# Fitting a nanobody to a PIN domain

How can one binder suit a surface that is both oily and charged? This site, on a PIN domain-containing protein from the TACK group, combines leucine-rich helices, acidic side chains and a loop with exposed backbone. Covering nonpolar groups is generally favorable, but polar groups that give up water need new partners.

Target sequence: MSLILIDTNVFLELLLGRKRAEECERLLDLVSKGEIEAVVTHFSVHALEAILKDSEALILLLRNIQYSSGLYVYSTDLTEEEAIAIVSQKMGRDFDDSLQYYVAKKLGAECIVSFDKHFDGLDIPRVEPKHILERTRKR

Starting nanobody: QLQLVESGGGLVQAGGSLRLSCTASGSFYKMGWFRQGPGKEREFVAYIRVFAGRAYYADSVKGRFTISRDNAKNTLYLQMNSLKSEDTAVYYCAASGFFSDDMVVWGKGTRVTVSS

The predicted pose of the binder on its target:
């Protein structure tokens, strides 16, 4: 089973009930059951924490992240973040995107699951939740 | 133990209104109403993503039914207006967690009968 990195906007799409919430929910259901292995950065978790104003929703989100069998949280340290910032500056890329890419590369993720097209053109493909779901059904 | 308890069912004349309530004993991200009419399969009526406050409706009830939630009371409502005989059913409250595709907790149901 190959590892995927799930970008912040996949969780946010579900949390805000946006157009693609259902495909995000289906993907995260498979991850929660351990059928798909995924990493989320602690940076993304902090971004979600900053957006959520409802304490009950936040507690439930954090609990679901902690107890999802297939979901790993990766925290960068300051040495890593300094290196990411240097690369971000040199390449003219957003620090947030550079951090997600760094973690995906370090952990050997096969793809970045994101609606953000800024990840297009990297040596790790960007896919959307529906593309993962289509591959899982084919088995 | 997580429970959903429905109330507010009863007998109502066609064209009338009724409000169903569902009290939850725990926290859920998705809550909704399903119904099963006589001799029919259970069908979706409406759900709300509690956190987002966004509601979704079956075509057969759009414009007549309104789903809402009182966060302080942890209570889900279904306001049913312009009732038709076809709305006669047992109505079930259902809920699921954050990363759940399907409803995982179900109430016992409350009966609604719409008379002509």
């Amino acid at each position: 089973m190959s590892l995927i990195l799930i970008d912040t906007n996949v969780f946010l799409e579900l949390l805000l009930g946006r157009k693609r919430a259902e495909e995000c929910e289906r993907l995260l259901d498979l991850v929660s059951k351990g059928e798909i292995e995924a990493v989320v950065t602690h940076f993304s978790v902090h971004a979600l924490e900053a957006i959520l104003k409802d304490s009950e929703a936040l507690i439930l989100l954090l609990r679901n992240i902690q107890y999802s069998s297939g979901l790993y949280v990766y925290s960068t340290d300051l040495t890593e973040e300094e290196a990411i910032a240097i690369v971000s500056q040199k390449m003219g890329r957003d620090f947030d995107d550079s951090l997600q890419y760094y973690v995906a590369k370090k952990l050997g993720a096969e793809c970045i699951v994101s609606f953000d097209k800024h990840f297009d053109g990297l040596d790790i493909p960007r896919v959307e939740p529906k593309h993962i779901l289509e591959r899982t059904r084919k088995r | 133990q997580l429970q959903l308890v429905e109330s507010g069912g009863g007998l109502v004349q066609a064209g009338g209104s009724l409000r169903l309530s569902c009290t939850a004993s725990g926290s859920f991200y998705k809550m909704g109403w399903f119904r099963q009419g006589p001799g029919k399969e259970r069908e979706f009526v409406a759900y709300i993503r509690v956190f987002a406050g966004r509601a979704y409706y079956a075509d057969s009830v759009k414009g007549r039914f309104t789903i809402s939630r009182d966060n302080a009371k942890n209570t889900l409502y279904l306001q049913m207006n312009s009732l038709k005989s076809e709305d006669t059913a047992v109505y079930y409250c259902a809920a699921s967690g954050f990363f759940s595709d399907d409803m995982v907790v179900w109430g016992k149901g409350t009966r609604v009968t719409v008379s002509s």

The structures and outcomes described here come from a computational model, so they are plausible predictions that no experiment has checked. Numbering is sequential along each chain and follows no antibody scheme. Each step mutates the incumbent, the best nanobody so far, and residues belong to the nanobody unless marked as the target's.

## Step 1: Y56->N and F99->S

Problem: What happens when two aromatic residues become smaller and polar?

Solution: With Y56->N and F99->S, predicted binding is greatly reduced. Y56 hydrogen-bonds to the backbone of target G17, while F99 nestles among target residues including F11, L14, L28 and I65. The variant cannot be placed reliably. Lost hydrophobic packing is a plausible cause, though either mutation could contribute.

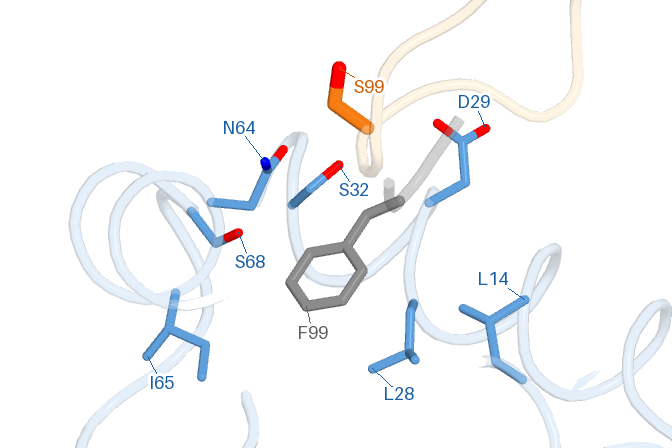
F99->S is laid onto the earlier pose near target L14, L28 and I65, with the old side chain gray, the new one orange and target residues blue. In every panel, a dashed line is a polar contact in that particular model; the text counts only contacts that most of the models share.

## Step 2: R49->Y and A52->G

Problem: How does the second binding loop respond to tyrosine and glycine?

Solution: Predicted binding is reduced by R49->Y with A52->G. In the incumbent, R49 forms a salt bridge with target E25 and A52 rests against target L16. The mutations remove the charge and the methyl group involved, which may explain why no dependable pose emerges.

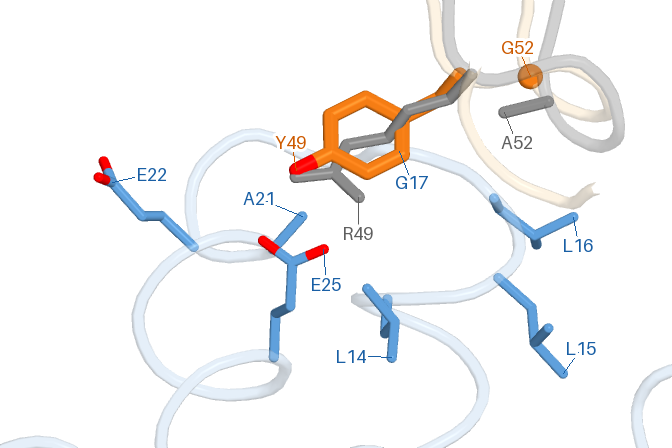
R49->Y and A52->G are shown near target L16, E22 and E25.

## Step 3: R54->E and Y56->S

Problem: What follows from reversing one charge and removing a nearby ring?

Solution: R54->E and Y56->S leave predicted binding sharply reduced. Both original residues hydrogen-bond to the backbone of target G17. Glutamate cannot donate such a bond and serine has little reach, so that attachment probably suffers, although the variant's placement is uncertain.

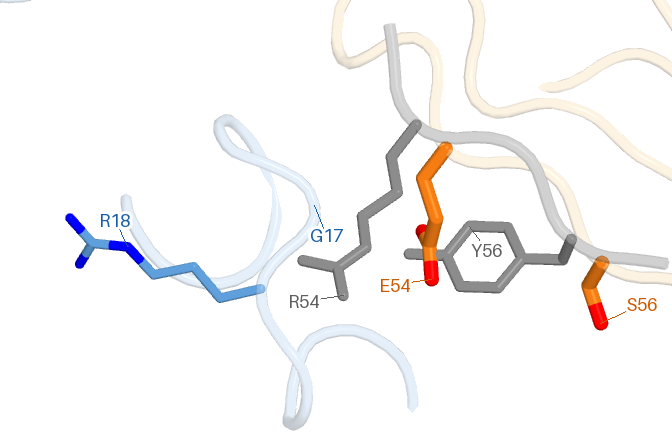
R54->E and Y56->S appear beside target G17 and R18.

## Step 4: D101->A

Problem: What does trading an acid for a methyl group do in the third loop?

Solution: Predicted binding is improved, and D101->A is carried forward. Aspartate forms a salt bridge with target R26 but also lies close to the target's acidic E25 and D29. Alanine simply packs against target D29. Relief from repulsion apparently outweighs the lost bridge, so judge a charge by all its neighbors.

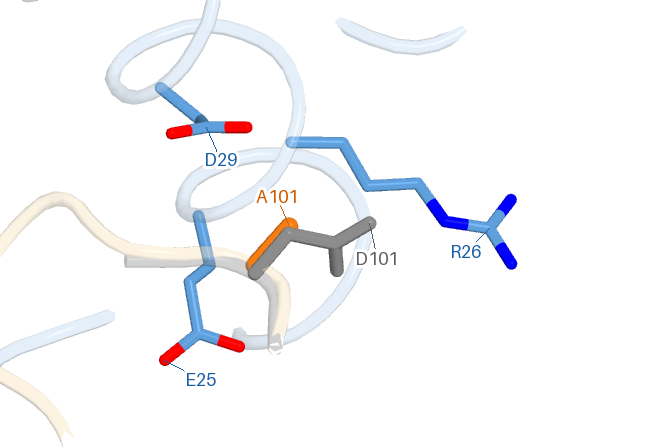
D101->A is drawn with target E25, R26 and D29.

## Step 5: R49->L

Problem: How does leucine compare with arginine at position 49?

Solution: R49->L greatly reduces predicted binding. The salt bridge to target E25 gives way to a glancing contact with target G17. Both leucine and the earlier tyrosine are uncharged, suggesting that this position needs a positive partner for the acid.

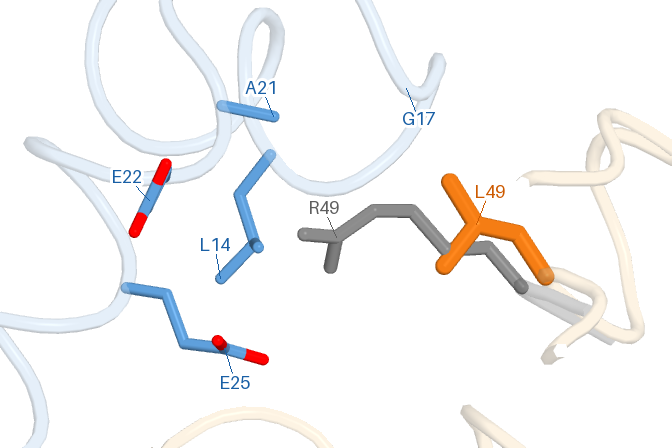
R49->L is shown near target G17, E22 and E25.

## Step 6: F98->Y

Problem: What difference does a hydroxyl make on this third-loop ring?

Solution: With F98->Y, predicted binding is greatly improved, giving a new incumbent. The ring still lies against target L15, L60 and L61, and now hydrogen-bonds to the backbone of target A57. Y98 also meets target N64 through packing and a backbone hydrogen bond, while Y29 gains packing and a hydrogen bond at target L15. Tyrosine seems to add a polar anchor without sacrificing hydrophobic contact.

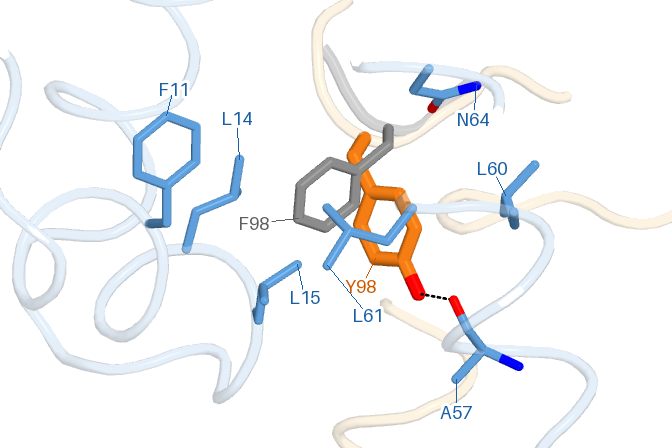
F98->Y sits among target L15, A57, L60, L61 and N64.

## Step 7: F51->Y

Problem: What does the same substitution do in the second loop?

Solution: Predicted binding is essentially unchanged by F51->Y, so the incumbent stays. Either ring rests on target D54, E56 and A57. Here the hydroxyl gains no hydrogen bond, and the salt bridge from R69 to target E56 disappears.

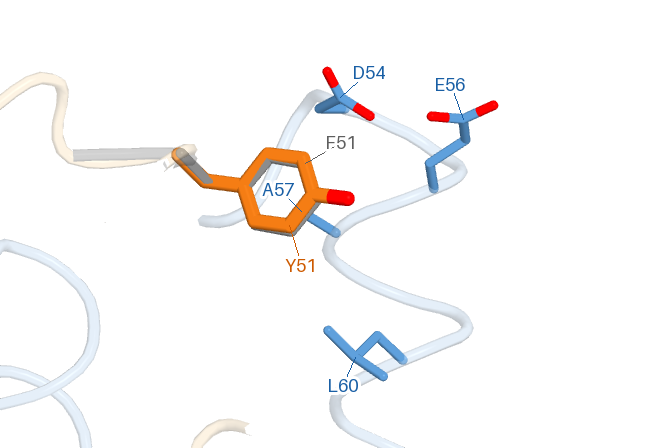
F51->Y appears with target D54, E56, A57 and L60.

## Step 8: A55->T and S100->E

Problem: What comes of a branched side chain at 55 and an acid at 100?

Solution: Together, A55->T and S100->E improve predicted binding, and both join the incumbent. Position 55 has no consistent target contact before or after, and position 100 only grazes target E25 and D29 in either form. The contacts do not explain the gain, and neither mutation can be credited alone.

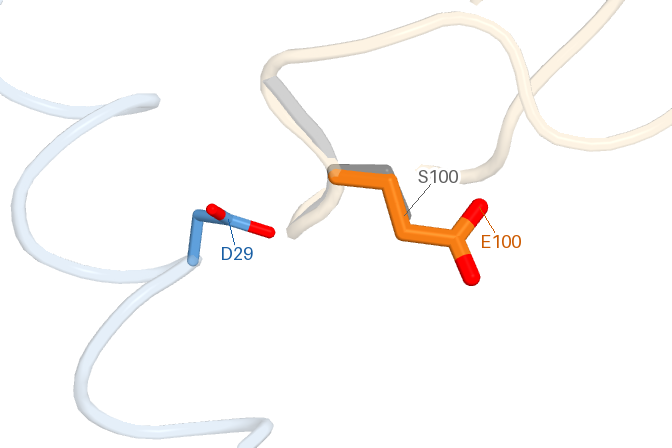
S100->E is drawn beside target D29.

## Step 9: F28->I and Y56->D

Problem: How do isoleucine and aspartate fare in place of two rings?

Solution: Predicted binding is much reduced with F28->I and Y56->D. Position 28 only brushes target L60 either way. Y56, by now just skimming target G17, becomes an acid close to target E22, making repulsion a likely contributor. R49 and R54 gain salt bridges to target E22, but Y29, K30 and R69 lose contacts.

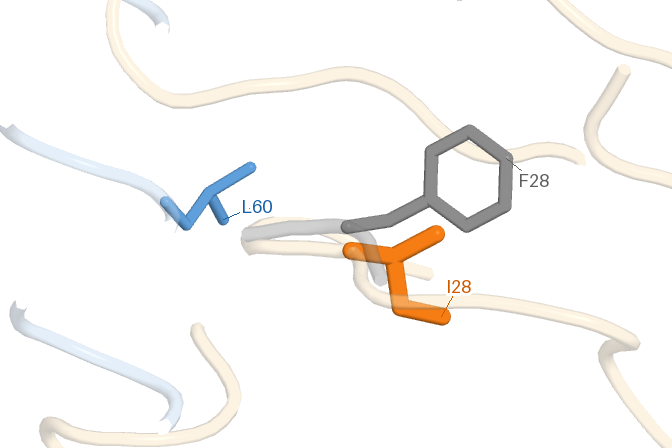
F28->I is shown next to target L60.

## Step 10: Y29->V and Y98->I

Problem: What if tyrosines in the first and third loops become aliphatic?

Solution: Y29->V and Y98->I strongly reduce predicted binding. Y29 packs against target L14 and L15 and hydrogen-bonds to their backbone, much as Y98 bonds to target A57. The replacements offer neither ring nor hydroxyl, and the model finds no convincing arrangement. Hydrophobicity alone appears insufficient for this pair.

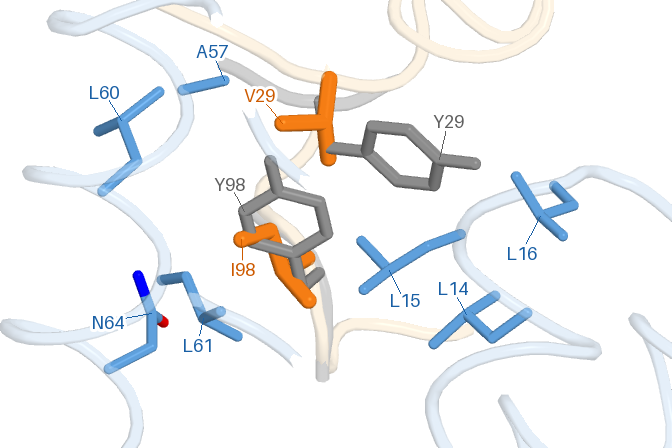
Y29->V and Y98->I appear near target L14, L15, A57 and L61.

## Step 11: Y29->D

Problem: How does an acid at position 29 affect the design?

Solution: Predicted binding is greatly reduced by Y29->D. The packing and hydrogen bonds at target L14 and L15 vanish, leaving a faint touch on target L60, and A101 loses contact with target R26. Aspartate is probably too short and too polar, and it lacks tyrosine's hydrogen-bond donor.

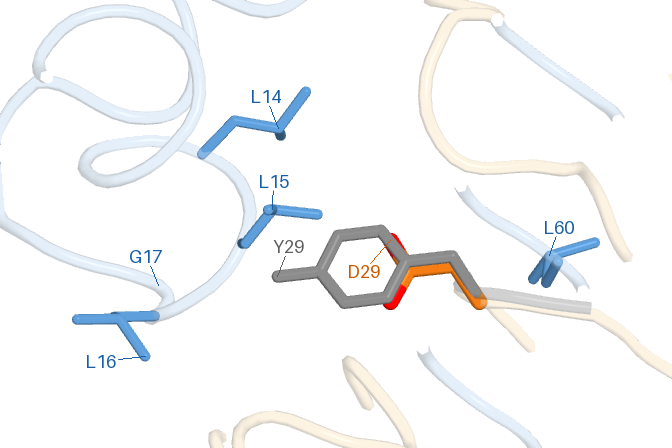
Y29->D is drawn with target L14, L15 and L60.

## Step 12: A52->S and R54->N

Problem: What do two neutral polar residues do in the second loop?

Solution: With A52->S and R54->N, predicted binding is sharply reduced. Serine preserves alanine's contact with target L16, but asparagine scarcely reaches target L16 and G17, losing arginine's hydrogen bond to the latter. K30 also stops packing against target E25. Shortening residue 54 is the likelier cause, though it is not tested alone.

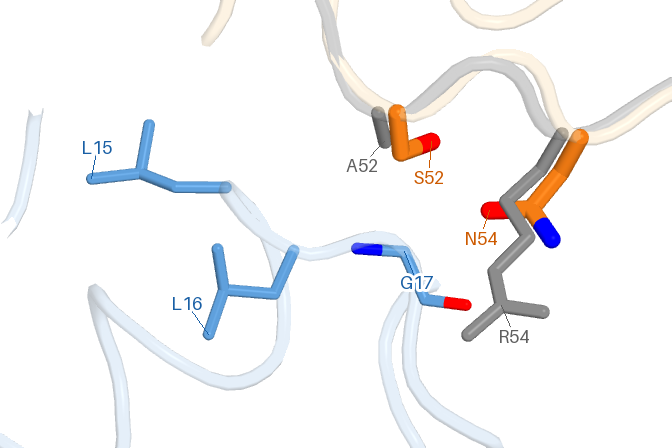
A52->S and R54->N are shown beside target L15, L16 and G17.

## Step 13: Y47->K and R54->W

Problem: What results from a framework lysine and a loop tryptophan?

Solution: Y47->K with R54->W leaves predicted binding much reduced. Neither residue at 47 engages the target steadily. Tryptophan only brushes target L16 and G17, without arginine's hydrogen bond, while Y29 and A52 lose packing on target L14 and L16, respectively. Bulk seems a poor substitute for arginine's flexible reach.

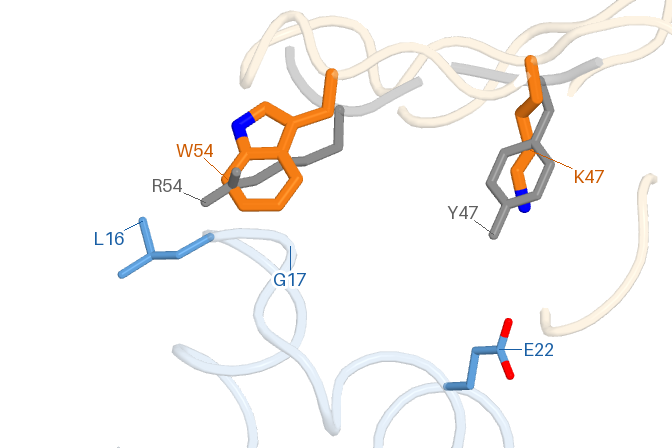
R54->W and Y47->K appear with target L16, G17 and E22.

## Step 14: Y29->D and Y98->F

Problem: How does aspartate at 29 combine with phenylalanine at 98?

Solution: Predicted binding is greatly reduced under Y29->D and Y98->F. Position 29 again lets go of target L14 and L15. F98 keeps much of its packing but loses the hydrogen bond to target A57. New backbone bonds from F99 and E100 evidently fail to compensate, consistent with steps 6 and 11.

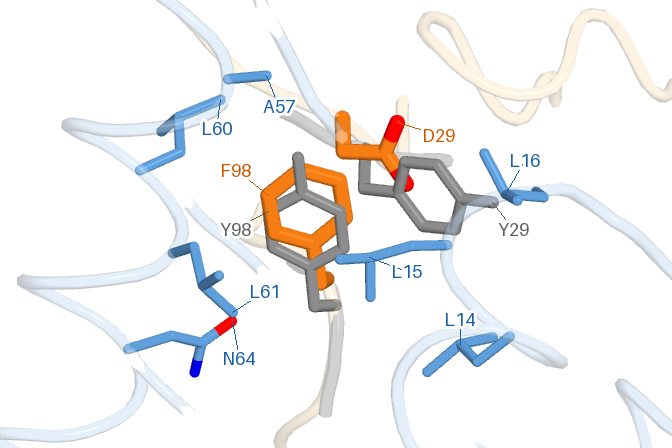
Y98->F and Y29->D are drawn near target L14, L15, A57 and N64.

## Step 15: R54->G and A101->P

Problem: What happens with flexible glycine in one loop and rigid proline in another?

Solution: R54->G and A101->P strongly reduce predicted binding. Glycine gives up the hold on target G17. Proline packs against target E25 and D29 but, having no amide hydrogen, lacks alanine's backbone bond to the latter. The bridge from R49 to target E25 also breaks. Either mutation could be responsible.

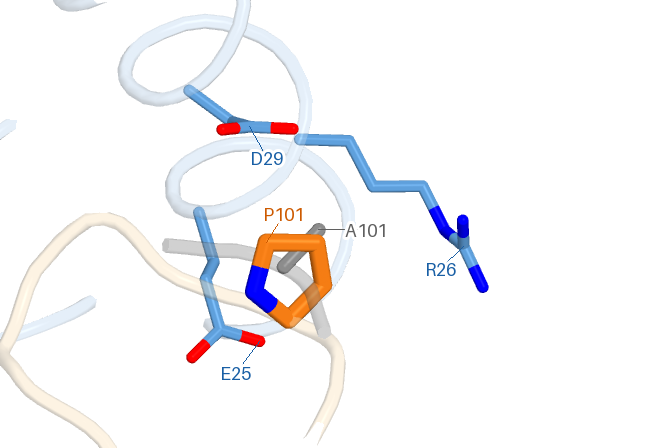
A101->P is shown with target E25, R26 and D29.

## Step 16: Y98->M and F99->V

Problem: How do methionine and valine compare with the third loop's adjacent rings?

Solution: Predicted binding is much reduced by Y98->M and F99->V. Methionine still reaches the target's leucines but makes no hydrogen bond to target A57. Valine touches only target L28 and D29, and Y29 shifts from target L14 and L15 toward target A57 and L60. The rings probably fill this surface more completely.

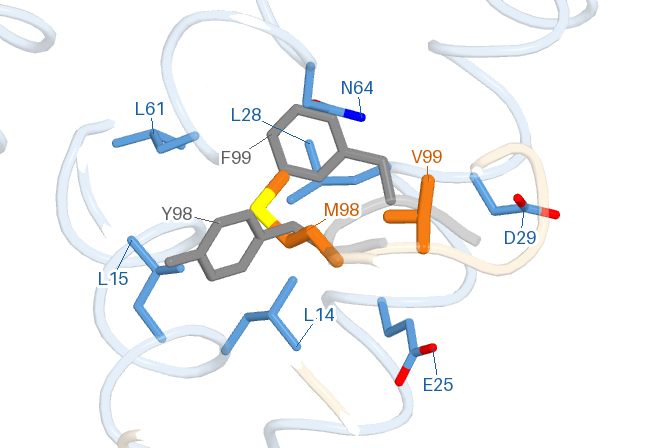
F99->V and Y98->M sit among target L14, L15, L28 and L61.

## Step 17: F51->Y and E100->Q

Problem: What does a hydroxyl at 51 do alongside an amide at 100?

Solution: F51->Y with E100->Q leaves predicted binding about unchanged, and neither is kept. Y51 retains its packing and hydrogen-bonds to target E56, while R69 loses its bridge to that acid, possibly an even trade. Glutamine grazes target E25 and D29 as glutamate does, suggesting that the charge at 100 is dispensable.

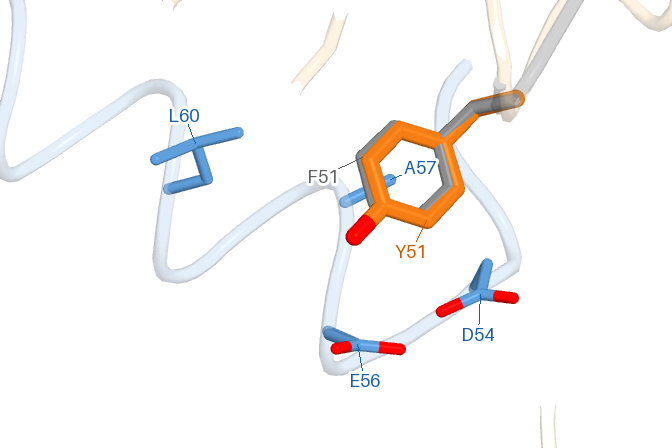
F51->Y is drawn beside target D54, E56 and A57.

## The resulting design

The best design carries A55->T, F98->Y, S100->E and D101->A, and its predicted binding is greatly improved over the start, with a confidently modelled interface.

Final sequence: QLQLVESGGGLVQAGGSLRLSCTASGSFYKMGWFRQGPGKEREFVAYIRVFAGRTYYADSVKGRFTISRDNAKNTLYLQMNSLKSEDTAVYYCAASGYFEADMVVWGKGTRVTVSS

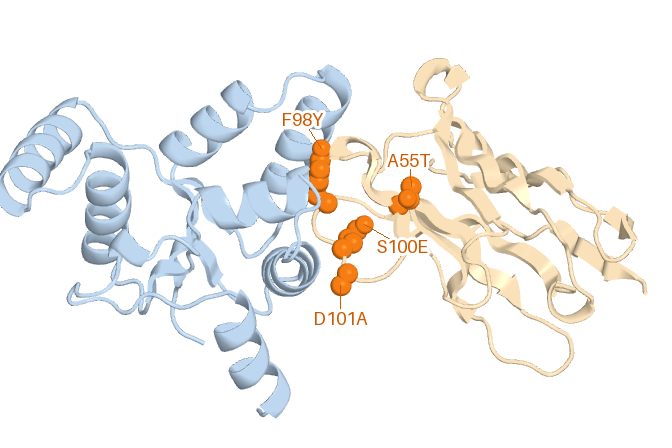
The whole complex shows the target in pale blue and the nanobody in pale orange, with side chains that differ from the start as orange spheres.

## What this target wants

The predictions favor an aromatic center, with F99 against the target's hydrophobic helices and tyrosines at 29 and 98 that both cover leucines and hydrogen-bond to the target's backbone. Around it, they favor long, positive side chains: K30 and R49 pair with target E25, and R54 reaches the backbone of target G17, although R54 is only ever mutated alongside another residue.

Alanine suits position 101 and sits against target L16 at position 52, while position 51 accepts phenylalanine or tyrosine. T55 and E100 are favored as a pair, for reasons the contacts leave open. The predictions argue against acids at 29 and 101, and probably at 54 and 56, against removing the charge at 49, and against exchanging the central rings for smaller or aliphatic side chains.